# Designing a two-helix binder for RadC, round by round

One phenylalanine stood out at the target site: the only aromatic residue there, set among aliphatic side chains and lysines. The target was the DNA repair protein RadC from an unclassified Clostridium, and the binder was a 70-residue minibinder.

Target sequence: MADLKLEKREIVKVIILNSQNVVIKTQTISYGATNSAIIDPKDIFSEAIKIGAPKIILVHNHPSGVSTPSKQDIDFTKKIEQASKIIGIQLLDHIVIGYNEFTSIKSYLLKKEGKEII

Starting binder: MPDDDDDLSLPELVDQYVQALSRMERRVQRVAASGSSGGDGEERLERIFESYDRAMFRIVKRLVRRLDEQ

Predicted structure:
Amino acid sequence: MADLKLEKREIVKVIILNSQNVVIKTQTISYGATNSAIIDPKDIFSEAIKIGAPKIILVHNHPSGVSTPSKQDIDFTKKIEQASKIIGIQLLDHIVIGYNEFTSIKSYLLKKEGKEII
Amino acid sequence: MPDDDDDLSLPELVDQYVQALSRMERRVQRVAASGSSGGDGEERLERIFESYDRAMFRIVKRLVRRLDEQ
């Protein structure tokens, strides 16, 4: 398996979990020159649907080494979250991997929203 | 101090990750529900974020290593 933190191309993985947050399977969805913002929700959920698994986590790398989510990453995450509510498979988080750093998109948004509320 | 256990399984690491995130969510919501505002609310949030960042740094570092071994 490619080293996600050093990978020169974008790789997207889905971690599939049971109801007790135990990992059932890890699946690679995309490689290479896919323009990161265009991954079909069908491909994200297909294996979890087959298994009957209730939860997933998304993981992908930024070849730049910077883990800050792009607008496209955030928009993609929101699209998948909307689809997850219809399908009945919970998106727990989307993690962006950089070089010696990472960003949880859920925590990134919580930090921004938390500061705005107070 | 490193409480590092290189033998943690991938499911154990993911479980720790999910628990840390869920705890942060609950603590942030508790601050919001308490009516804390201004400097006190922000100080409480920063403590929550710092605790989360420390725990999550260790967890994700190990998780990425284990995913690369797959």

That phenylalanine was the target's Phe102, which the binder's second helix covered with Met56 and Val60. Farther along the same helix, Val64 touched the target's Ile97, while Phe49 and Asp53 met its Lys111. Helix 1 laid Val14, Tyr17 and Leu21 along the target's strands and loops, and its Glu25 formed a salt bridge with the target's Lys106.

Structures and outcomes alike were computed, not measured: each change was judged by how a structure prediction model rated the interface. Each round began from the baseline, the best-ranked design so far.

## Round 1: phenylalanine 49 to asparagine

Phenylalanine 49 to asparagine, on helix 2, ranked lower, so the baseline stayed. Phe49 had rested against the target's Lys111. The model placed the new version too uncertainly for its contacts to be read. A likely reason is that small, polar asparagine offered less greasy surface to the long carbon chain of the lysine.

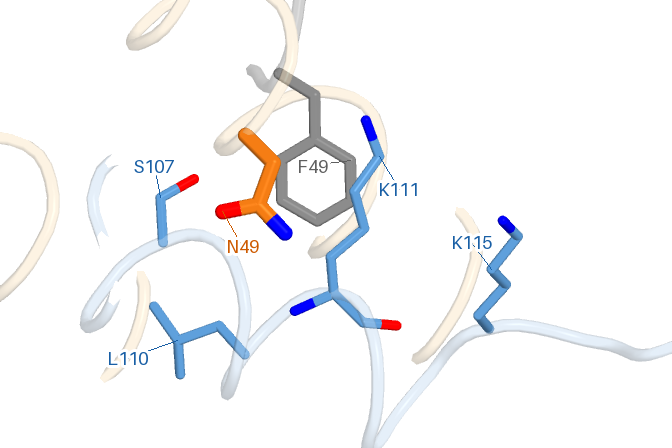
Phenylalanine 49 to asparagine, with the old side chain in gray, the new one in orange and the target's Ser107, Leu110, Lys111 and Lys115 in blue. In every panel, a dashed line is a polar contact in that particular model; the text follows the consensus of the predictions, so the two can differ.

## Round 2: phenylalanine 49 to tyrosine

Phenylalanine 49 to tyrosine also ranked lower, and the baseline was kept. Tyrosine retains the ring and adds a hydroxyl, so lost greasy surface is a weaker explanation here. The predicted placement was again too uncertain to show what became of the contact with the target's Lys111, and the cause stayed open.

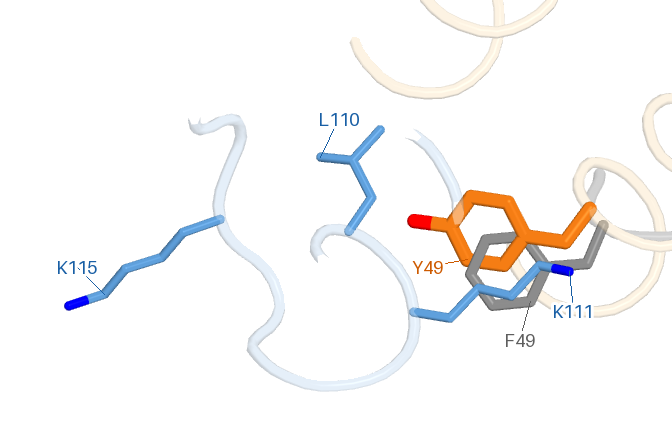
Phenylalanine 49 to tyrosine, near the target's Leu110, Lys111 and Lys115.

## Round 3: four changes across both helices

Glutamate 25 to arginine, alanine 32 to valine, phenylalanine 49 to tyrosine and aspartate 53 to glutamate were made together. The set ranked lower and was dropped. In the baseline, Glu25 paired with the target's Lys106 and Asp53 with its Lys111, while Ala32 only grazed its Ile117. No trustworthy pose emerged for the new set. Arginine 25 probably hurt by placing positive charge near a lysine, but tyrosine 49 had ranked lower alone, so the blame can't be assigned.

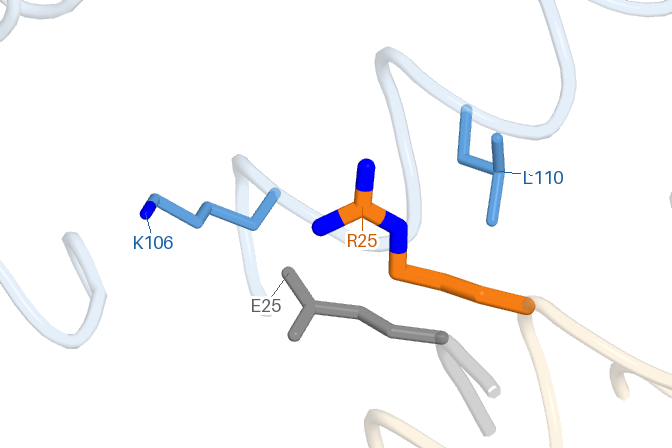
Glutamate 25 to arginine, near the target's Lys106 and Leu110.

## Round 4: glutamate 46 to aspartate

Glutamate 46 to aspartate, on helix 2, ranked level with the baseline, which stayed in place. Both acids formed a salt bridge with the target's Lys115. Aspartate is one carbon shorter but carries the same charge, which probably explains the tie.

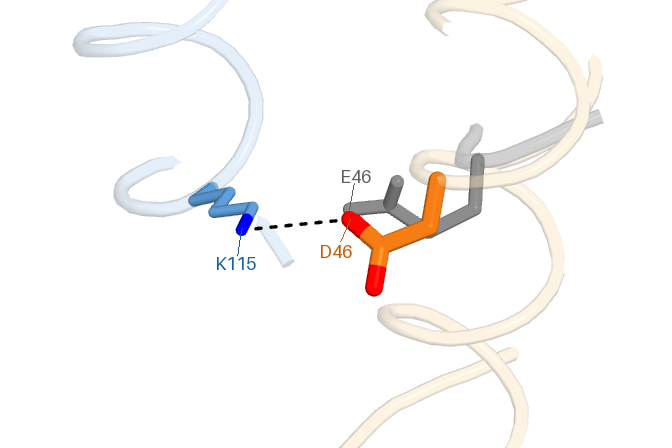
Glutamate 46 to aspartate, near the target's Lys115.

## Round 5: phenylalanine 49 to leucine

Phenylalanine 49 to leucine came out level too, and was not carried forward. Leucine kept the contact with the target's Lys111 and added one with its Leu110. Elsewhere, the binder's Leu21 moved from the target's Asp93 to Leu92, and Met24 from Ser107 and Lys111 to Lys106 and Leu110. Leucine is greasy like phenylalanine, which may be why it held its rank where asparagine had not.

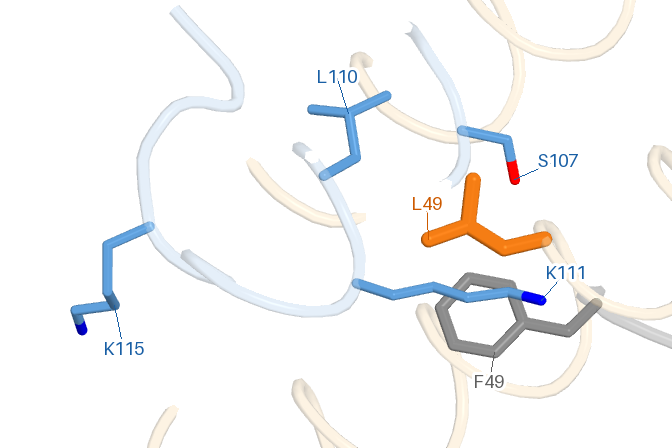
Phenylalanine 49 to leucine, near the target's Ser107, Leu110, Lys111 and Lys115.

## Round 6: four changes, from helix 1 to the end of helix 2

Valine 18 to isoleucine, glycine 41 to alanine, leucine 63 to methionine and aspartate 68 to asparagine were made together. The set ranked higher, and all four became part of the baseline. Isoleucine 18 kept the target's Asn21 and also reached Leu92; alanine 41 settled against Ile118; methionine 63 just brushed Ile95. Asparagine 68 lost the old contacts with the target's Met1 and Asp3 and the hydrogen bond to the backbone of Leu4, but it also removed a negative charge facing Asp3. That relief and the larger isoleucine may both have helped; the round can't separate them.

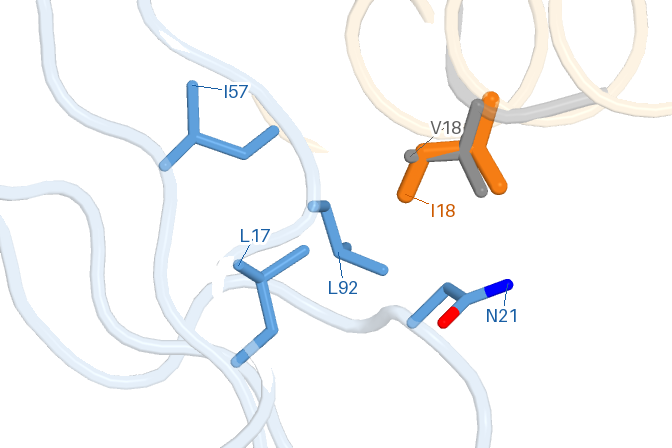
Valine 18 to isoleucine, near the target's Leu17, Asn21, Ile57 and Leu92.

## Round 7: four changes along the strand-facing side

Aspartate 15 to glutamine, leucine 21 to valine, methionine 63 to phenylalanine and leucine 67 to valine were tried as a set. It ranked lower, leaving the baseline as it was. Phenylalanine 63 gained the target's Ile15 and Ile57, but valine 21 lost Asp93, and valine 67 kept Ile15 while losing Thr26, Val59 and a backbone hydrogen bond to Lys13. Residue 15 only grazed Asn21 either way. The two shortened side chains plausibly outweighed the new ring, though no single change was isolated.

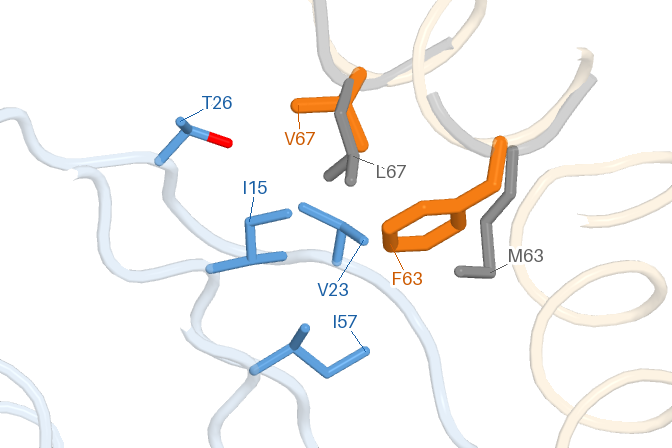
Leucine 67 to valine and methionine 63 to phenylalanine, with the old binder laid onto the new pose, near the target's Ile15, Val23, Thr26 and Ile57.

## Round 8: methionine 24 to leucine

Methionine 24 to leucine, on helix 1, ranked higher and joined the baseline. Residue 24 itself touched the target's Ser107 and Leu110 before and after. Around it, the binder's Val28 and Phe49 gained contact with Leu110, while Glu25 lost it and Asp53 lost its salt bridge with Lys111. Compact, greasy leucine may have let its neighbors gather better around Leu110.

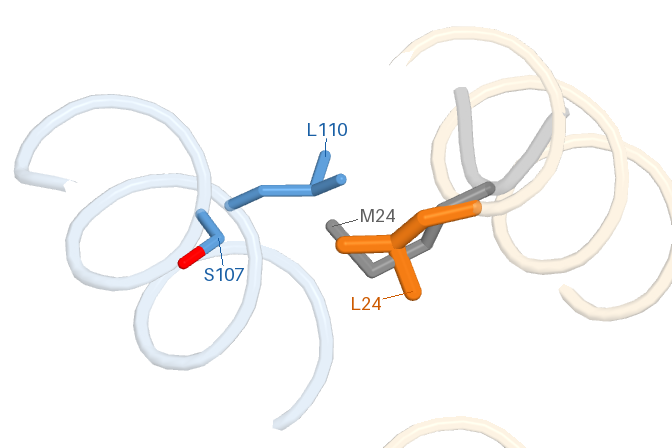
Methionine 24 to leucine, near the target's Ser107 and Leu110.

## Round 9: glutamate 42 to isoleucine

Glutamate 42 to isoleucine, near the start of helix 2, ranked lower and was set aside. Either side chain only skimmed the target's Ile118. The one listed loss was distant: the binder's Val14 no longer touched the target's Ile15. These contacts don't explain the drop.

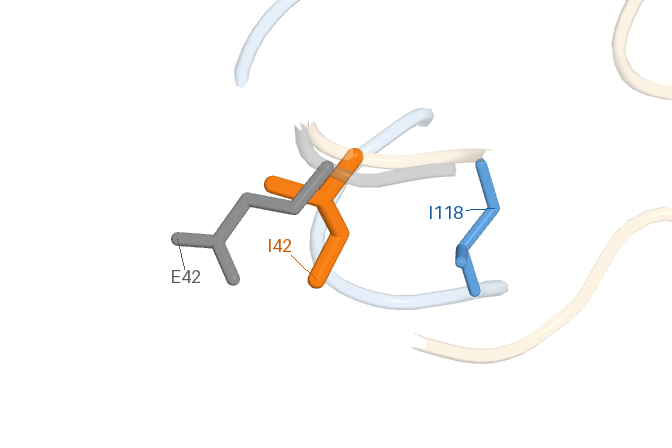
Glutamate 42 to isoleucine, near the target's Ile118.

## Round 10: aspartate 53 to histidine

Aspartate 53 to histidine ranked higher and entered the baseline. With its salt bridge already gone since round 8, Asp53 had no steady partner; histidine lightly touched the target's Phe102. The binder's Glu46 also gained a salt bridge with Lys111, Leu45 met Lys115, and Phe49 met Ser107. An aromatic ring probably sat more comfortably beside Phe102 than a charged acid did.

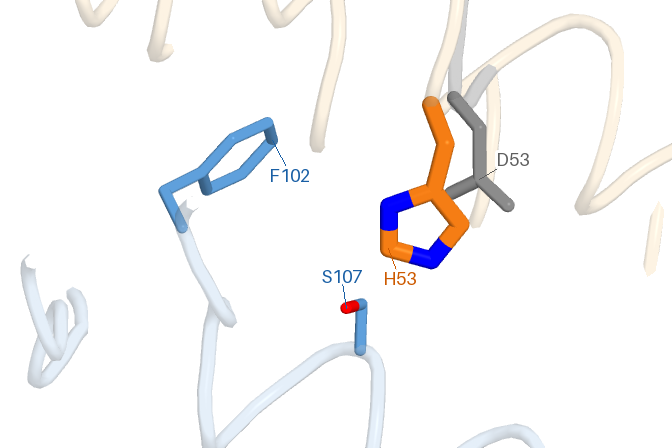
Aspartate 53 to histidine, near the target's Phe102 and Ser107.

## Round 11: valine 28 to leucine

Valine 28 to leucine, on helix 1, ranked lower, and valine was retained. Both side chains touched the target's Leu110, but with leucine at 28, the binder's Leu24 lost its own contact there. The extra bulk may have crowded that neighbor out.

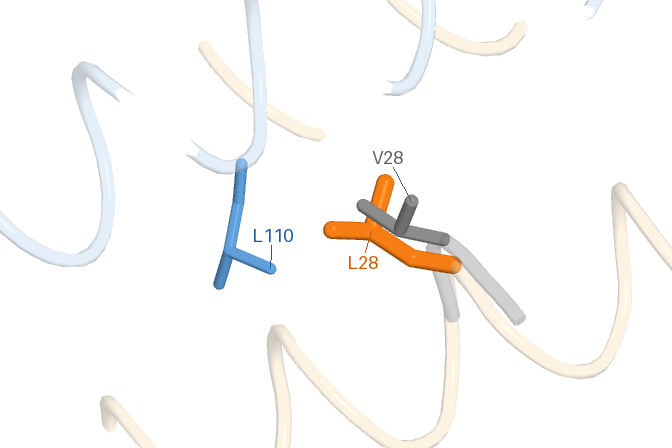
Valine 28 to leucine, near the target's Leu110.

## Round 12: leucine 10 to glutamine

Leucine 10 to glutamine ranked lower and went no further. Leu10 had lightly touched the target's Val23 and Thr26; glutamine pressed more firmly on Val23. Meanwhile the binder's Pro11 and Val14 both left Val23, and Ile18 lost Asn21. A polar amide was probably a poor match for greasy Val23, even with closer contact.

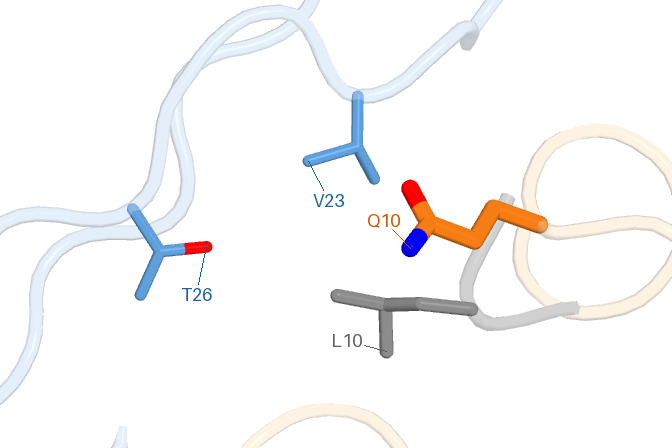
Leucine 10 to glutamine, near the target's Val23 and Thr26.

## Round 13: leucine 21 to threonine

Leucine 21 to threonine ranked lower, so the baseline kept its leucine. Leu21 had covered the target's Asp93 and Lys106; threonine only grazed Lys106. The binder's Ile18 also lost the target's Ile57 and Leu92. Threonine is shorter and more polar, and so probably filled the space poorly.

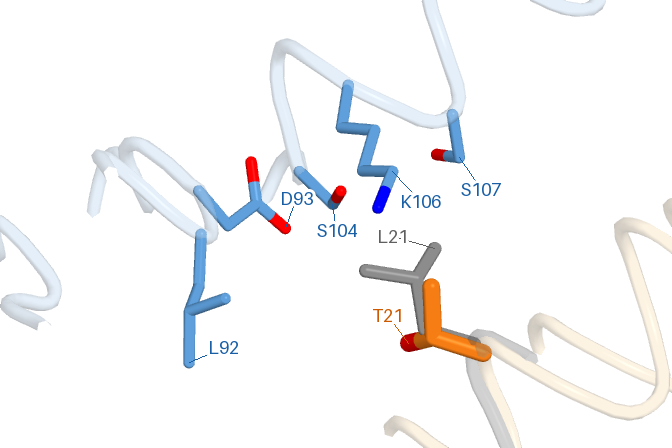
Leucine 21 to threonine, near the target's Leu92, Asp93, Ser104, Lys106 and Ser107.

## Round 14: glutamate 43 to arginine

Glutamate 43 to arginine, on helix 2, made no real difference in rank and was not adopted. Neither side chain had a steady contact with the target, so even a full reversal of charge probably had little to act on.

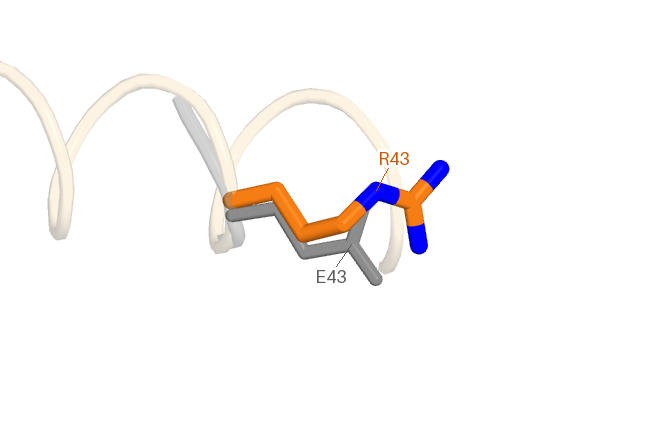
Glutamate 43 to arginine, with no target residue close enough to be drawn.

## Round 15: phenylalanine 49 to tyrosine, again

Phenylalanine 49 to tyrosine, now made in the updated baseline, ranked higher and was carried forward. Tyrosine kept the target's Leu110 and Lys111, gave up Ser107, and gained a side-chain hydrogen bond to the backbone of Lys111. The binder's Leu24 lost Ser107 and Leu110, while Phe57 gained Glu101 and Val64 gained Leu4. The new hydrogen bond may account for the rise. The same change had ranked lower in round 2, so the surrounding changes seem to matter, though which ones is unknown.

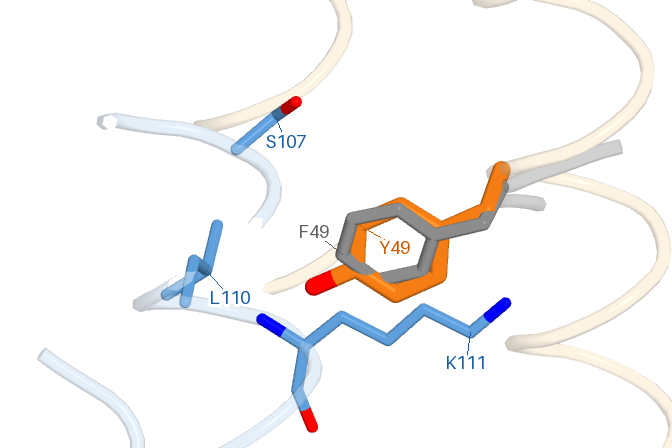
Phenylalanine 49 to tyrosine in the updated baseline, near the target's Ser107, Leu110 and Lys111.

## Round 16: isoleucine 18 to leucine

Isoleucine 18 to leucine ranked lower, and isoleucine stayed. Both touched the target's Asn21, Ile57 and Leu92. The two side chains are equal in size and greasiness and differ only in branching, so the contacts leave the drop unexplained.

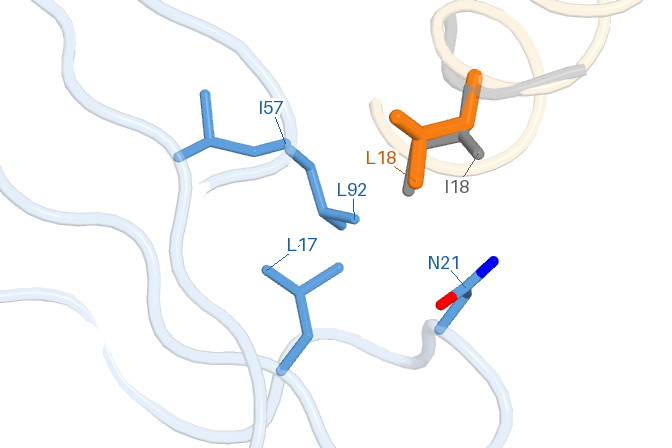
Isoleucine 18 to leucine, near the target's Leu17, Asn21, Ile57 and Leu92.

## Round 17: glutamine 16 to leucine

Glutamine 16 to leucine, on helix 1, left the rank essentially unchanged, as it did the baseline. Neither side chain had a steady partner on the target, which probably explains why swapping polar for greasy mattered so little.

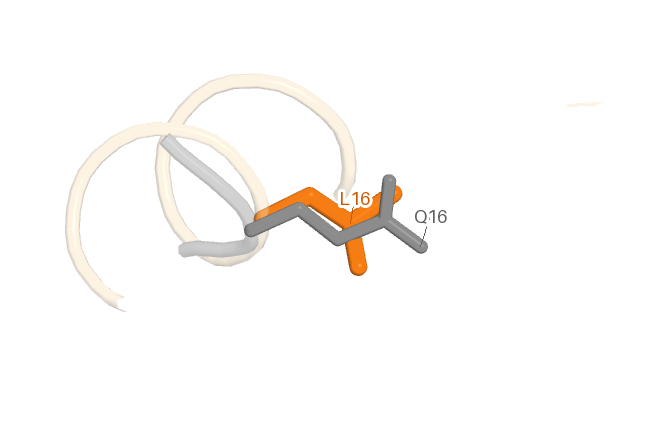
Glutamine 16 to leucine, with no target residue close enough to be drawn.

## Round 18: leucine 21 to phenylalanine

Leucine 21 to phenylalanine ranked far lower and was rejected. Phenylalanine left the target's Asp93 for Lys106 and Ser107. The binder's Glu25 lost its salt bridge with Lys106, and Ile18 lost Ile57. The large ring was probably too bulky here and disturbed its neighbors.

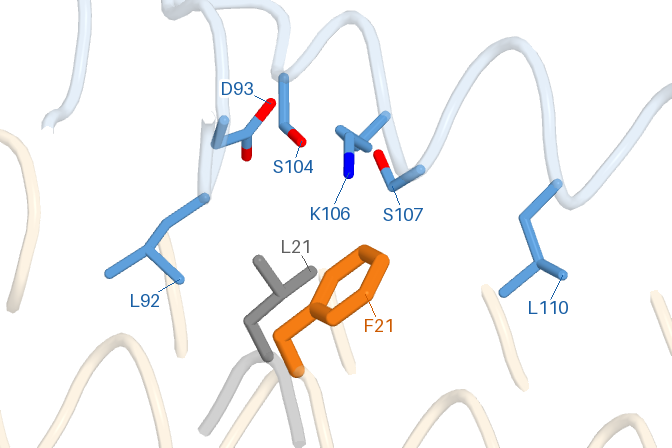
Leucine 21 to phenylalanine, near the target's Leu92, Asp93, Ser104, Lys106, Ser107 and Leu110.

## The final design

The best design was the baseline from round 15, which ranked far higher than the start. It carried isoleucine 18, leucine 24, alanine 41, tyrosine 49, histidine 53, methionine 63 and asparagine 68.

Final binder: MPDDDDDLSLPELVDQYIQALSRLERRVQRVAASGSSGGDAEERLERIYESYHRAMFRIVKRMVRRLNEQ

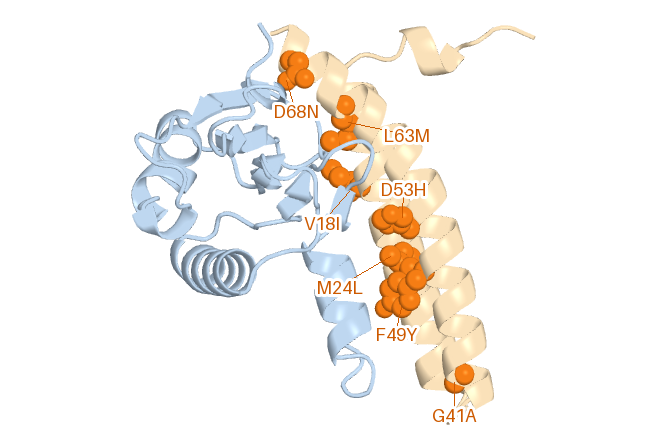
The whole final complex, with the target in pale blue, the binder in pale orange and the side chains that differ from the start as orange spheres.

## What this target wants from a binder

The predictions favored a greasy core with charges at its edge. Around the target's Phe102, the final binder placed Met56, Phe57, Val60 and histidine 53; only position 53 was varied, and histidine outranked aspartate there. Leu67 covered the target's Leu4, Lys13, Ile15, Thr26 and Val59, and shortening it to valine was tried only within a lower-ranked group.

On helix 1, position 21 favored leucine: threonine ranked lower and phenylalanine far lower, while valine was tested only in a group. Position 18 favored isoleucine over leucine, position 28 valine over leucine, position 24 leucine over methionine, and position 10 leucine over glutamine.

Position 49, beside the target's Leu110 and Lys111, favored tyrosine, but only in the later background; asparagine ranked lower and leucine tied with phenylalanine. The target's lysines suited acids: Glu25 paired with Lys106 and Glu46 with Lys111. Aspartate served equally well at 46 when tested, and arginine at 25 appeared only in a lower-ranked group.

The predictions advise against polar side chains in the greasy patches, extra bulk at positions 21 and 28, and, more tentatively, negative charge near the target's Asp3. Positions 16 and 43, away from the target, tolerated change.